# Refining a minibinder against an MltR family regulator

The target is an MltR family transcriptional regulator from an unclassified Bradyrhizobium, and the sequence used may cover just one domain. The binding site is mostly helical, combining a stretch near the N-terminus with helices and loops toward the C-terminus. The binder is a 64-residue miniprotein that meets it with two helices.

Target sequence: MAWVKINPSEILKGFPNMQDYLPYLEELGKESPRGKVLISTGFMEQVLKEILCAFLIEGKVAEELLEGGSAPLGTFSARAKLAFTLGLISETEFQDLELIRKIRNEFAHNVKASFEDSEIRNRCKILEHRVRDHPDRPMRPEEQFTTAATGLLLDLVNRATYVSKKRRSYGKWKR

Starting binder: MDLKELLEKLAEVVKKYKKKLKKVEKKKNKKDDPMDDIWDLQQEAQRKFREVLEDYIVYYFFYN

Modelled complex:
């Protein structure tokens, strides 16, 4: 088995925010089903942090909210909820992130969890970002999850750039 | 489609995007808000990128 030696630099010249996304795709292909879930949600947590960092007033206070042992915005759920309520992600993006978080929790808490478990399967089939059934065959739950996660991350890895143009600044409030 | 073919197709999407972006930037002086056109081009490019990735993941990633 030989590695493909393709230089992705041409893609990155057009879409520099893909810098972390292309390595993610490569690692995703090497992972077990559980591994796909864990690395996808880990990347989502990081991207949500970057979106919030791009919007919040730059500085140590924002860093303290997002990083650290007891940071209020240190979790997937807190980051997703704030991004949604600030209007930085859409309702369908938020709904899928919440479904994906619940799928991650099943895999994290049960050594025997699989994509054929009814709770996991049922969440995969309602992911809005999933590829729908192709004419050739129905989509399996792992495929529904993986296409939804990669598609959602494709949308979100570029979001911080757009959000940063609307970064908050200190208000000059009168008394 | 293998990883090499995926990267070639993604590079072609980038090439088309850059070509269209140059046309929009040349029309910048004619429009009062060219940023809407730039956003539309980015969304189009992202949609085509998604189509290529979906084919790769569904037909090649899980078959290999």
């Amino acid at each position: 088995m030989a590695w493909v030696k393709i230089n992705p630099s041409e893609i990155l010249k057009g879409f520099p925010n893909m810098q972390d996304y292309l390595p993610y795709l490569e690692e995703l292909g090497k992972e077990s089903p559980r591994g796909k879930v864990l690395i996808s949600t880990g990347f989502m947590e990081q991207v949500l942090k970057e979106i919030l960092c791009a919007f919040l007033i730059e500085g140590k206070v924002a860093e303290e909210l997002l990083e650290g042992g007891s940071a209020p915005l240190g979790t997937f759920s807190a980051r997703a909820k704030l991004a949604f309520t600030l209007g930085l992600i859409s309702e369908t993006e938020f709904q899928d992130l919440e479904l994906i978080r619940k799928i991650r929790n099943e895999f994290a808490h049960n050594v025997k969890a699989s994509f054929e478990d009814s709770e996991i399967r049922n969440r995969c089939k309602i992911l809005e970002h999933r590829v729908r059934d192709h004419p050739d065959r129905p989509m399996r739950p792992e495929e529904q999850f993986t296409t939804a996660a990669t598609g959602l991350l494709l949308d979100l890895v570029n979001r911080a750039t757009y959000v940063s143009k609307k970064r908050r600044s200190y208000g000059k409030w009168k008394r | 489609m293998d990883l090499k073919e995926l990267l070639e197709k993604l590079a072609e999407v980038v090439k088309k995007y850059k070509k269209k972006l140059k046309k929009v930037e040349k029309k910048k002086n004619k429009k009062d808000d060219p940023m809407d056109d730039i956003w539309d081009l980015q969304q189009e490019a992202q949609r085509k990128f998604r189509e290529v990735l979906e084919d790769y993941i569904v037909y090649y990633f899980f078959y290999n």

All structures and outcomes here are computed predictions, with no experimental test behind them. Each round makes substitutions in the template, meaning the best binder so far.

## Round 1: L7Q

L7, in binder helix 1, packs against the target's I6. With L7Q, no net effect on binding is predicted.

Glutamine hydrogen-bonds to the backbone of target K5, while contacts elsewhere with target D155, T147 and K36 drop away. Gains and losses may cancel, and the template stays.

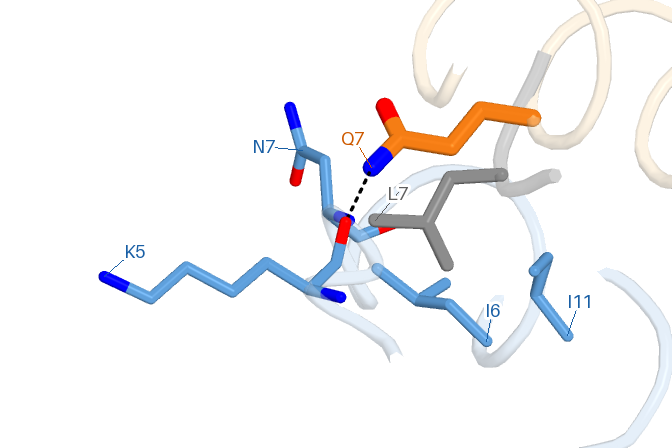
L7Q near target K5, I6, N7 and I11, with the old side chain gray, the new one orange and target residues blue. Dashes in these pictures mark polar contacts in a single prediction; a bond that most other predictions lack is treated as absent in the text.

## Round 2: W39M and Y63G

In helix 2, W39 lies against the target's Y162 and K165, and Y63 only grazes its R137. The variant's predicted binding strength seems level with the template's.

Methionine keeps the Y162 contact, and glycine makes no lasting one. Elsewhere, binder K18 gains a salt bridge to target E10, while contacts with target D155 and K36 lapse. Neither large ring appears essential, but the template is unchanged.

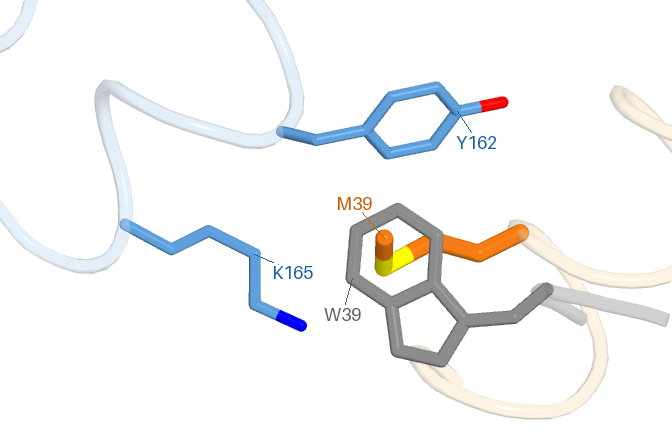
W39M beside target Y162 and K165.

## Round 3: F61Y

F61, near the end of helix 2, rests on the target's L28, G29 and K36. Honestly, the F61Y mutant looks like a step backward in the prediction.

The binder has no reliable placement, so there are no new contacts to read. The added hydroxyl may be costly to bury without a hydrogen-bond partner. F61 stays.

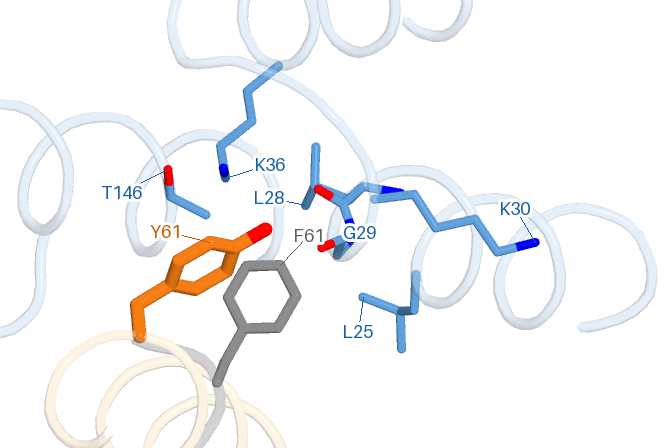
F61Y overlaid on the template's pose, near target L28, G29, K36 and T146.

## Round 4: A45G

A45, in helix 2, touches the target's F15. The predicted consequence of A45G is impaired binding.

No dependable pose emerges. Glycine removes the methyl group facing the aromatic ring and makes a helix more flexible, and either could explain the loss. The template keeps alanine.

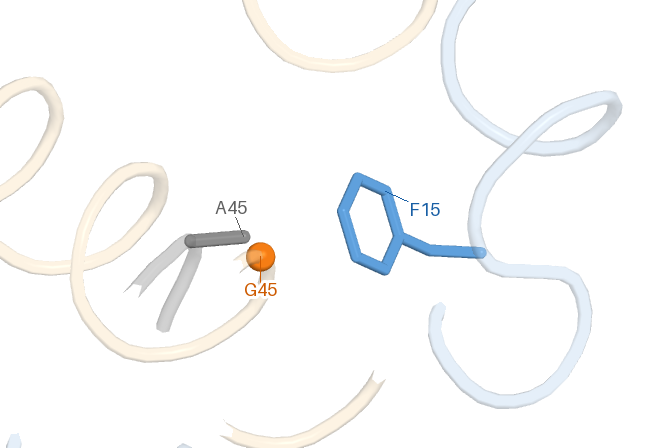
A45G beside target F15.

## Round 5: L7F and I57Q

Binder L7 contacts the target's I6, while I57 in helix 2 packs against its T147 and T150. Modelled binding for the double variant seems weaker than for the template.

The pose is uncertain, and the pair is dropped. Phenylalanine could crowd helix 1, or glutamine could put a polar group where nonpolar packing is needed. This round cannot separate the two.

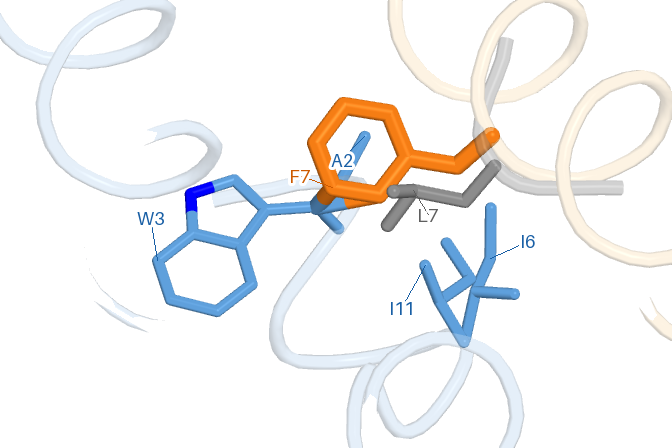
L7F near target A2, W3, I6 and I11.

## Round 6: A45M and F61L

Binder A45 meets the target's F15, and F61 covers its L28, G29 and K36. In the model, this mutant looks like a wash.

Methionine still packs on F15, suggesting room for a longer side chain at position 45. Leucine makes no steady contact, so the ring at 61 may be dispensable, unless methionine compensates. The template stands.

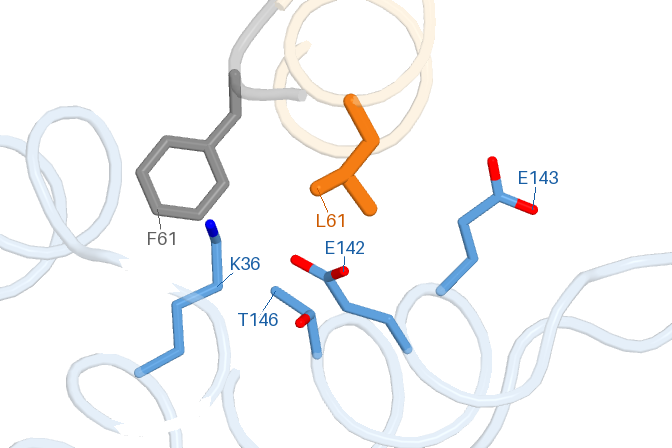
F61L with the old binder overlaid on the new pose, near target K36, E142, E143 and T146.

## Round 7: W39I and Q46F

Binder W39 packs against the target's Y162 and K165. Q46, also in helix 2, touches target L154 and hydrogen-bonds to its backbone and to D155. Together, the substitutions have no net effect on predicted binding.

Isoleucine retains Y162, and binder Q43 now touches it too. Phenylalanine spreads across target F15, M18, L154 and N158, so nonpolar packing may stand in for the glutamine's hydrogen bonds. Neither substitution is kept.

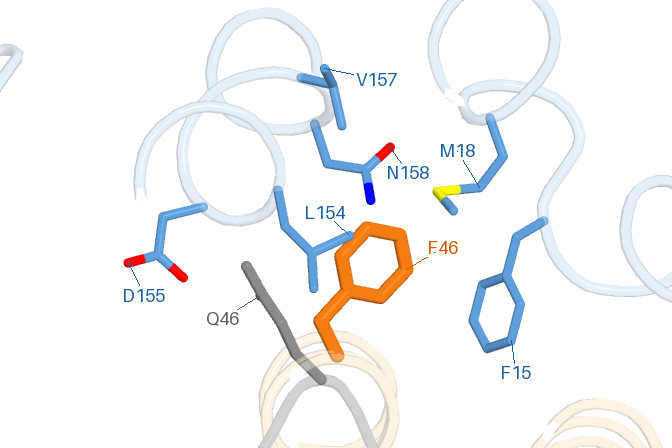
Q46F among target F15, M18, L154, D155 and N158.

## Round 8: V14T and K18R

In helix 1, V14 packs on the target's I11 and F15, while K18 just brushes its K13 and G14. Predicted binding strength for this variant seems far higher than for the template.

Threonine, similar in shape to valine, preserves the same contacts. Arginine forms a salt bridge with target E10 and packs on K13 and G14, despite the like charge of K13. Binder A11 and K15 also meet E10, and L7 reaches target L22.

Arginine's long reach and broad charged group plausibly anchor helix 1, though neither substitution is tested alone. This variant becomes the template.

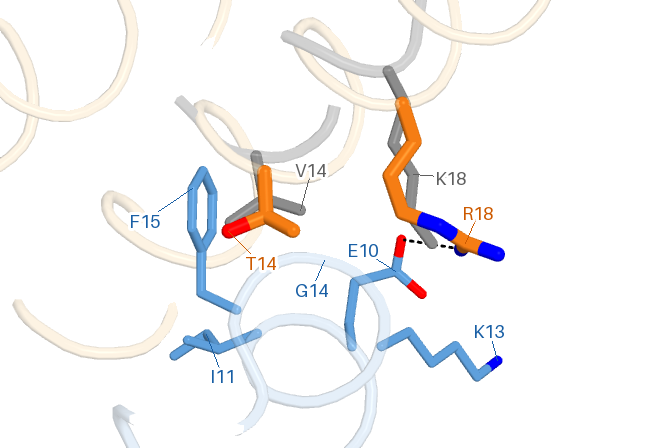
V14T and K18R with target E10, I11, K13, G14 and F15.

## Round 9: K4R

K4, early in helix 1, lies against the target's I6. As modelled, the K4R mutant looks no better and no worse.

Arginine keeps the charge but finds no stable contact, which suggests that the lysine's packing contributes little. K4 remains.

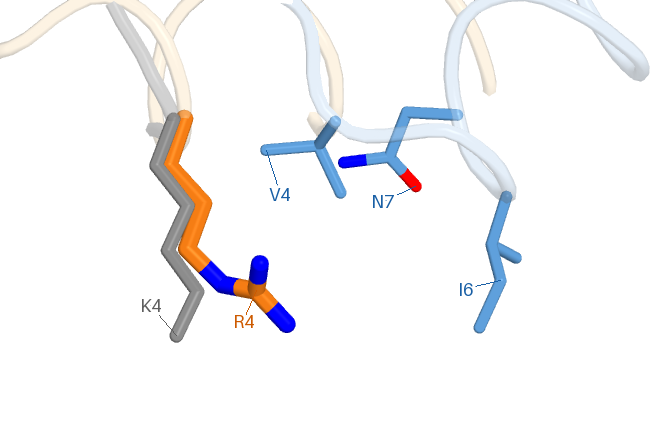
K4R near target V4, I6 and N7.

## Round 10: T14L and Q42L

Binder T14 sits against the target's I11 and F15. Q42, in helix 2, both packs on and hydrogen-bonds to target Y162. What follows from the two leucines is a large predicted impairment.

The model cannot place the binder with confidence. Leucine may be too bulky where valine and threonine fit, and at position 42 it cannot make the side-chain hydrogen bond. Either could be responsible, and both are discarded.

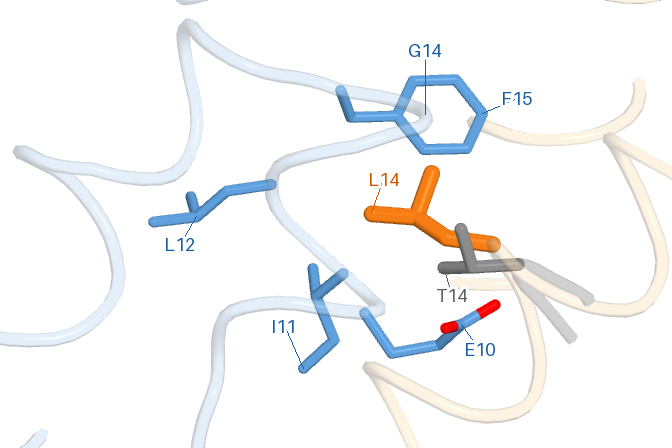
T14L overlaid on the template's pose, near target E10, I11, G14 and F15.

## Round 11: Q42H and Q46V

Binder Q42 packs and hydrogen-bonds with the target's Y162, and Q46 hydrogen-bonds to the backbone of its L154. Computed binding for this variant seems stronger than for the template.

Histidine keeps both interactions with Y162 and adds packing on target F15 and N158. Valine trades the backbone bond for packing on L154. A polar ring beside a compact nonpolar residue probably fits this partly aromatic patch better. The credit belongs to the pair, which enters the template.

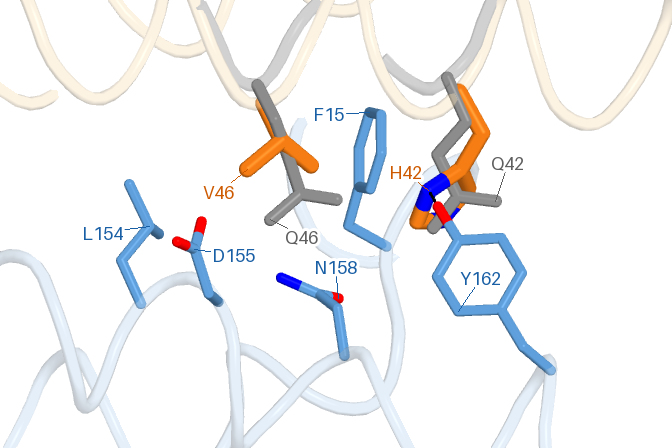
Q42H and Q46V with target F15, L154, D155, N158 and Y162.

## Round 12: Y63N

In the current template, Y63 packs against and hydrogen-bonds to the target's loop residue D136. Honestly, Y63N looks like a wash in the prediction.

Asparagine only skims target R137. As round 2 also suggests, this end of the helix seems to contribute little. Tyrosine stays.

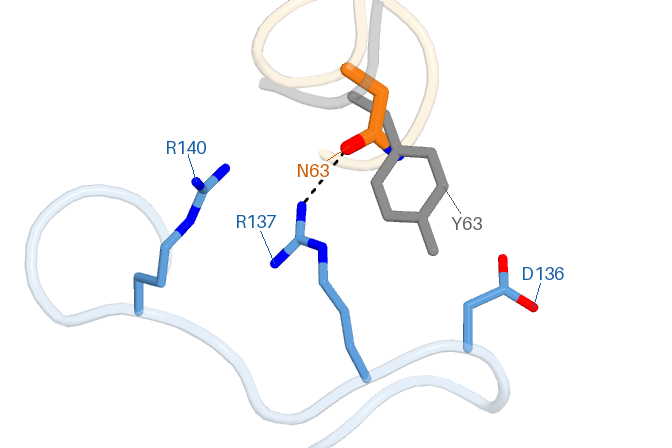
Y63N near target D136, R137 and R140.

## Round 13: F49A

F49, midway along helix 2, packs among the target's F15, M18 and L154. Changing it to alanine is predicted to impair binding severely.

Alanine hardly reaches L154, and the pose shifts. In helix 1, L7 loses target I6 and Y17 loses target F15. The phenyl ring probably fills a hydrophobic hollow and helps position the whole binder, so it is retained.

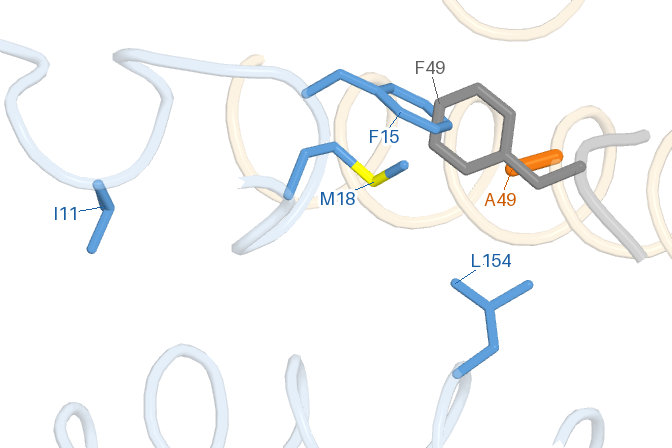
F49A among target I11, F15, M18 and L154.

## Round 14: K4R

K4R is tried on the updated template, where K4 still touches the target's I6. Predicted binding strength seems level with the template's.

This time arginine packs on I6, and binder L7 gains target I11. These peripheral contacts apparently add little, and the template is unchanged.

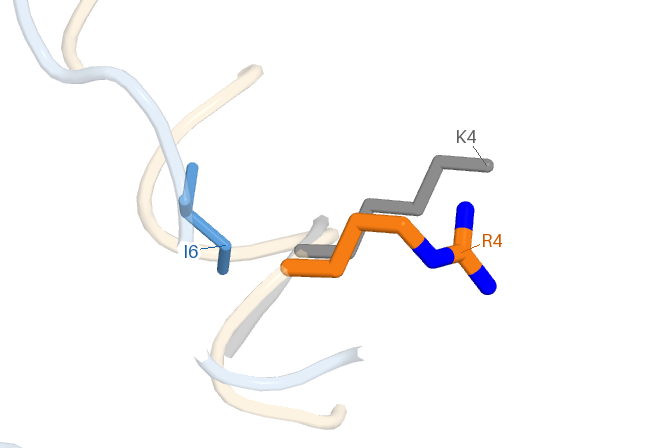
K4R beside target I6.

## Round 15: A11M and V46A

A11 in helix 1 touches the target's E10, and V46 in helix 2 packs on its L154. In the model, this mutant looks like a big step backward.

Methionine packs on target I11 instead, as binder F49 now does, and alanine scarcely meets L154. Binder L7 loses target L22, and L53 loses target L25. Extra bulk at 11 may disturb the fit, or the smaller residue at 46 may leave a gap. Neither is carried forward.

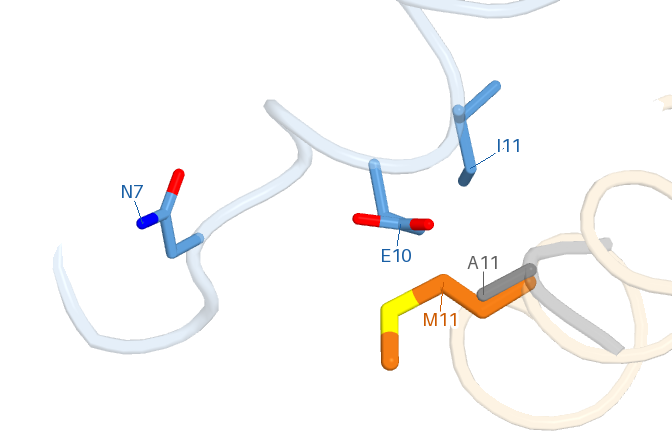
A11M near target N7, E10 and I11.

## Round 16: V58I and F61V

Binder V58 rests on the target's loop residue H134, and F61 on its L28, G29, K36 and T146. The substitutions leave predicted binding essentially unchanged.

Isoleucine adds target V131, while valine at 61 keeps only G29. The changes may offset each other, or this end may simply be forgiving. The template stays.

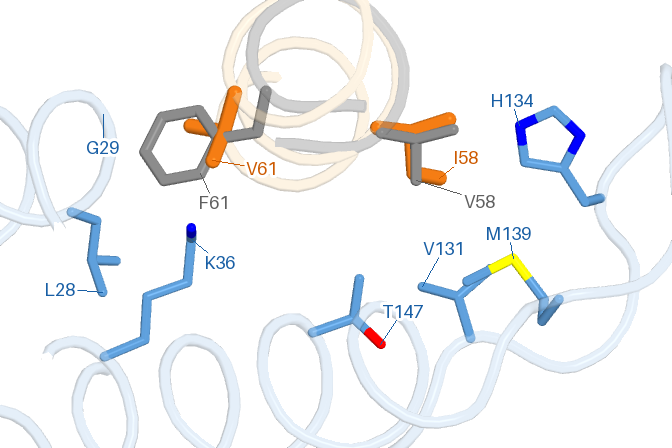
F61V and V58I with target L28, G29, K36, V131 and H134.

## Round 17: F61W

Binder F61 again starts out against the target's L28, G29, K36 and T146. Modelled binding for F61W seems on a par with the template.

Tryptophan reaches target L25 but gives up K36, and binder I57 loses target T147. Since this larger ring is tolerated, size alone is unlikely to explain the tyrosine result in round 3. Phenylalanine remains.

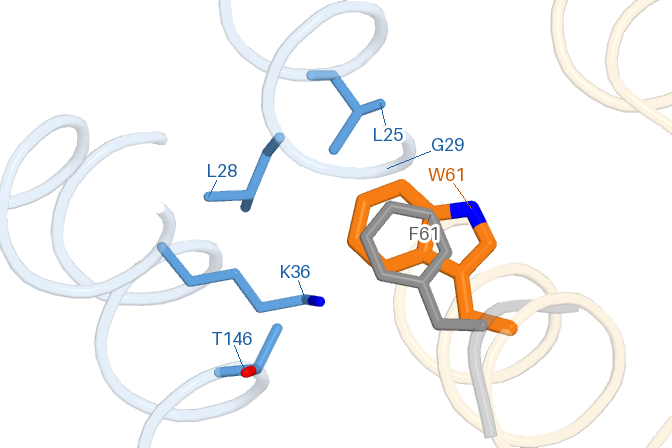
F61W among target L25, L28, G29, K36 and T146.

## Round 18: L10M

L10, in helix 1, packs against the target's I11. The L10M mutant looks like an improvement in the prediction.

Methionine touches the same residue, so the local contacts do not explain the gain. In helix 2, L53 exchanges target Y21 for T150, and V58 gains packing on target V131 and a backbone hydrogen bond to R137. The flexible methionine may let the binder settle differently. It joins the template.

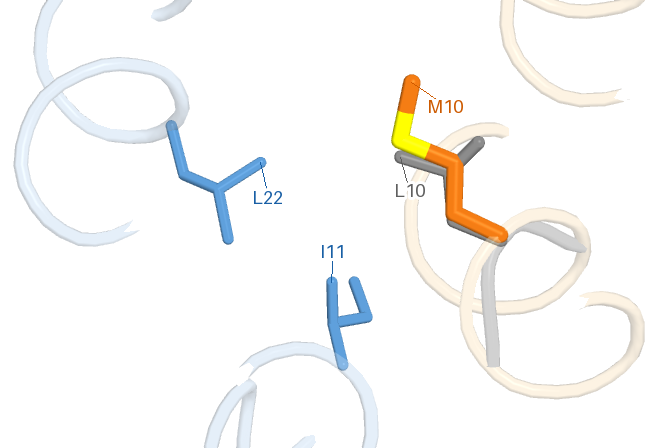
L10M near target I11 and L22.

## The resulting design

The best design carries L10M, V14T, K18R, Q42H and Q46V. It is predicted to bind far better than the starting binder, with a confidently modelled interface.

Final binder: MDLKELLEKMAEVTKKYRKKLKKVEKKKNKKDDPMDDIWDLHQEAVRKFREVLEDYIVYYFFYN

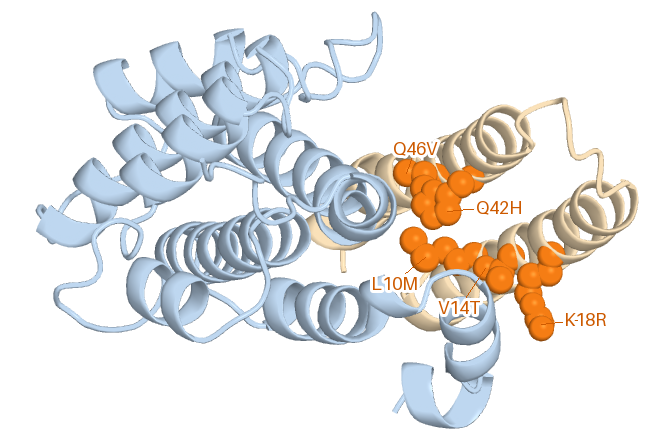
The whole final complex, with the target pale blue, the binder pale orange and side chains that differ from the start as orange spheres.

## What this target wants from a binder

The predictions favor a hydrophobic center built around the target's I11, F15, M18 and L154. On the binder, that means a large nonpolar ring at 49, methionine at 10 and at least a methyl group at 45. They also favor two pairs: compact T14 with R18, which reaches target E10, and H42, which hydrogen-bonds to target Y162, with V46 against target L154.

Farther along helix 2, the modelled interface includes a salt bridge from R50 to target D155 and nonpolar packing by L53, I57, V58 and F62, although none of these is varied alone. Binder positions 4, 39 and 63 appear permissive, and 61 accepts nonpolar residues of several sizes.

The predictions argue against alanine at 49, glycine at 45 and tyrosine at 61. They also disfavor L7F with I57Q, T14L with Q42L, and A11M with V46A, without showing which member of each pair is at fault.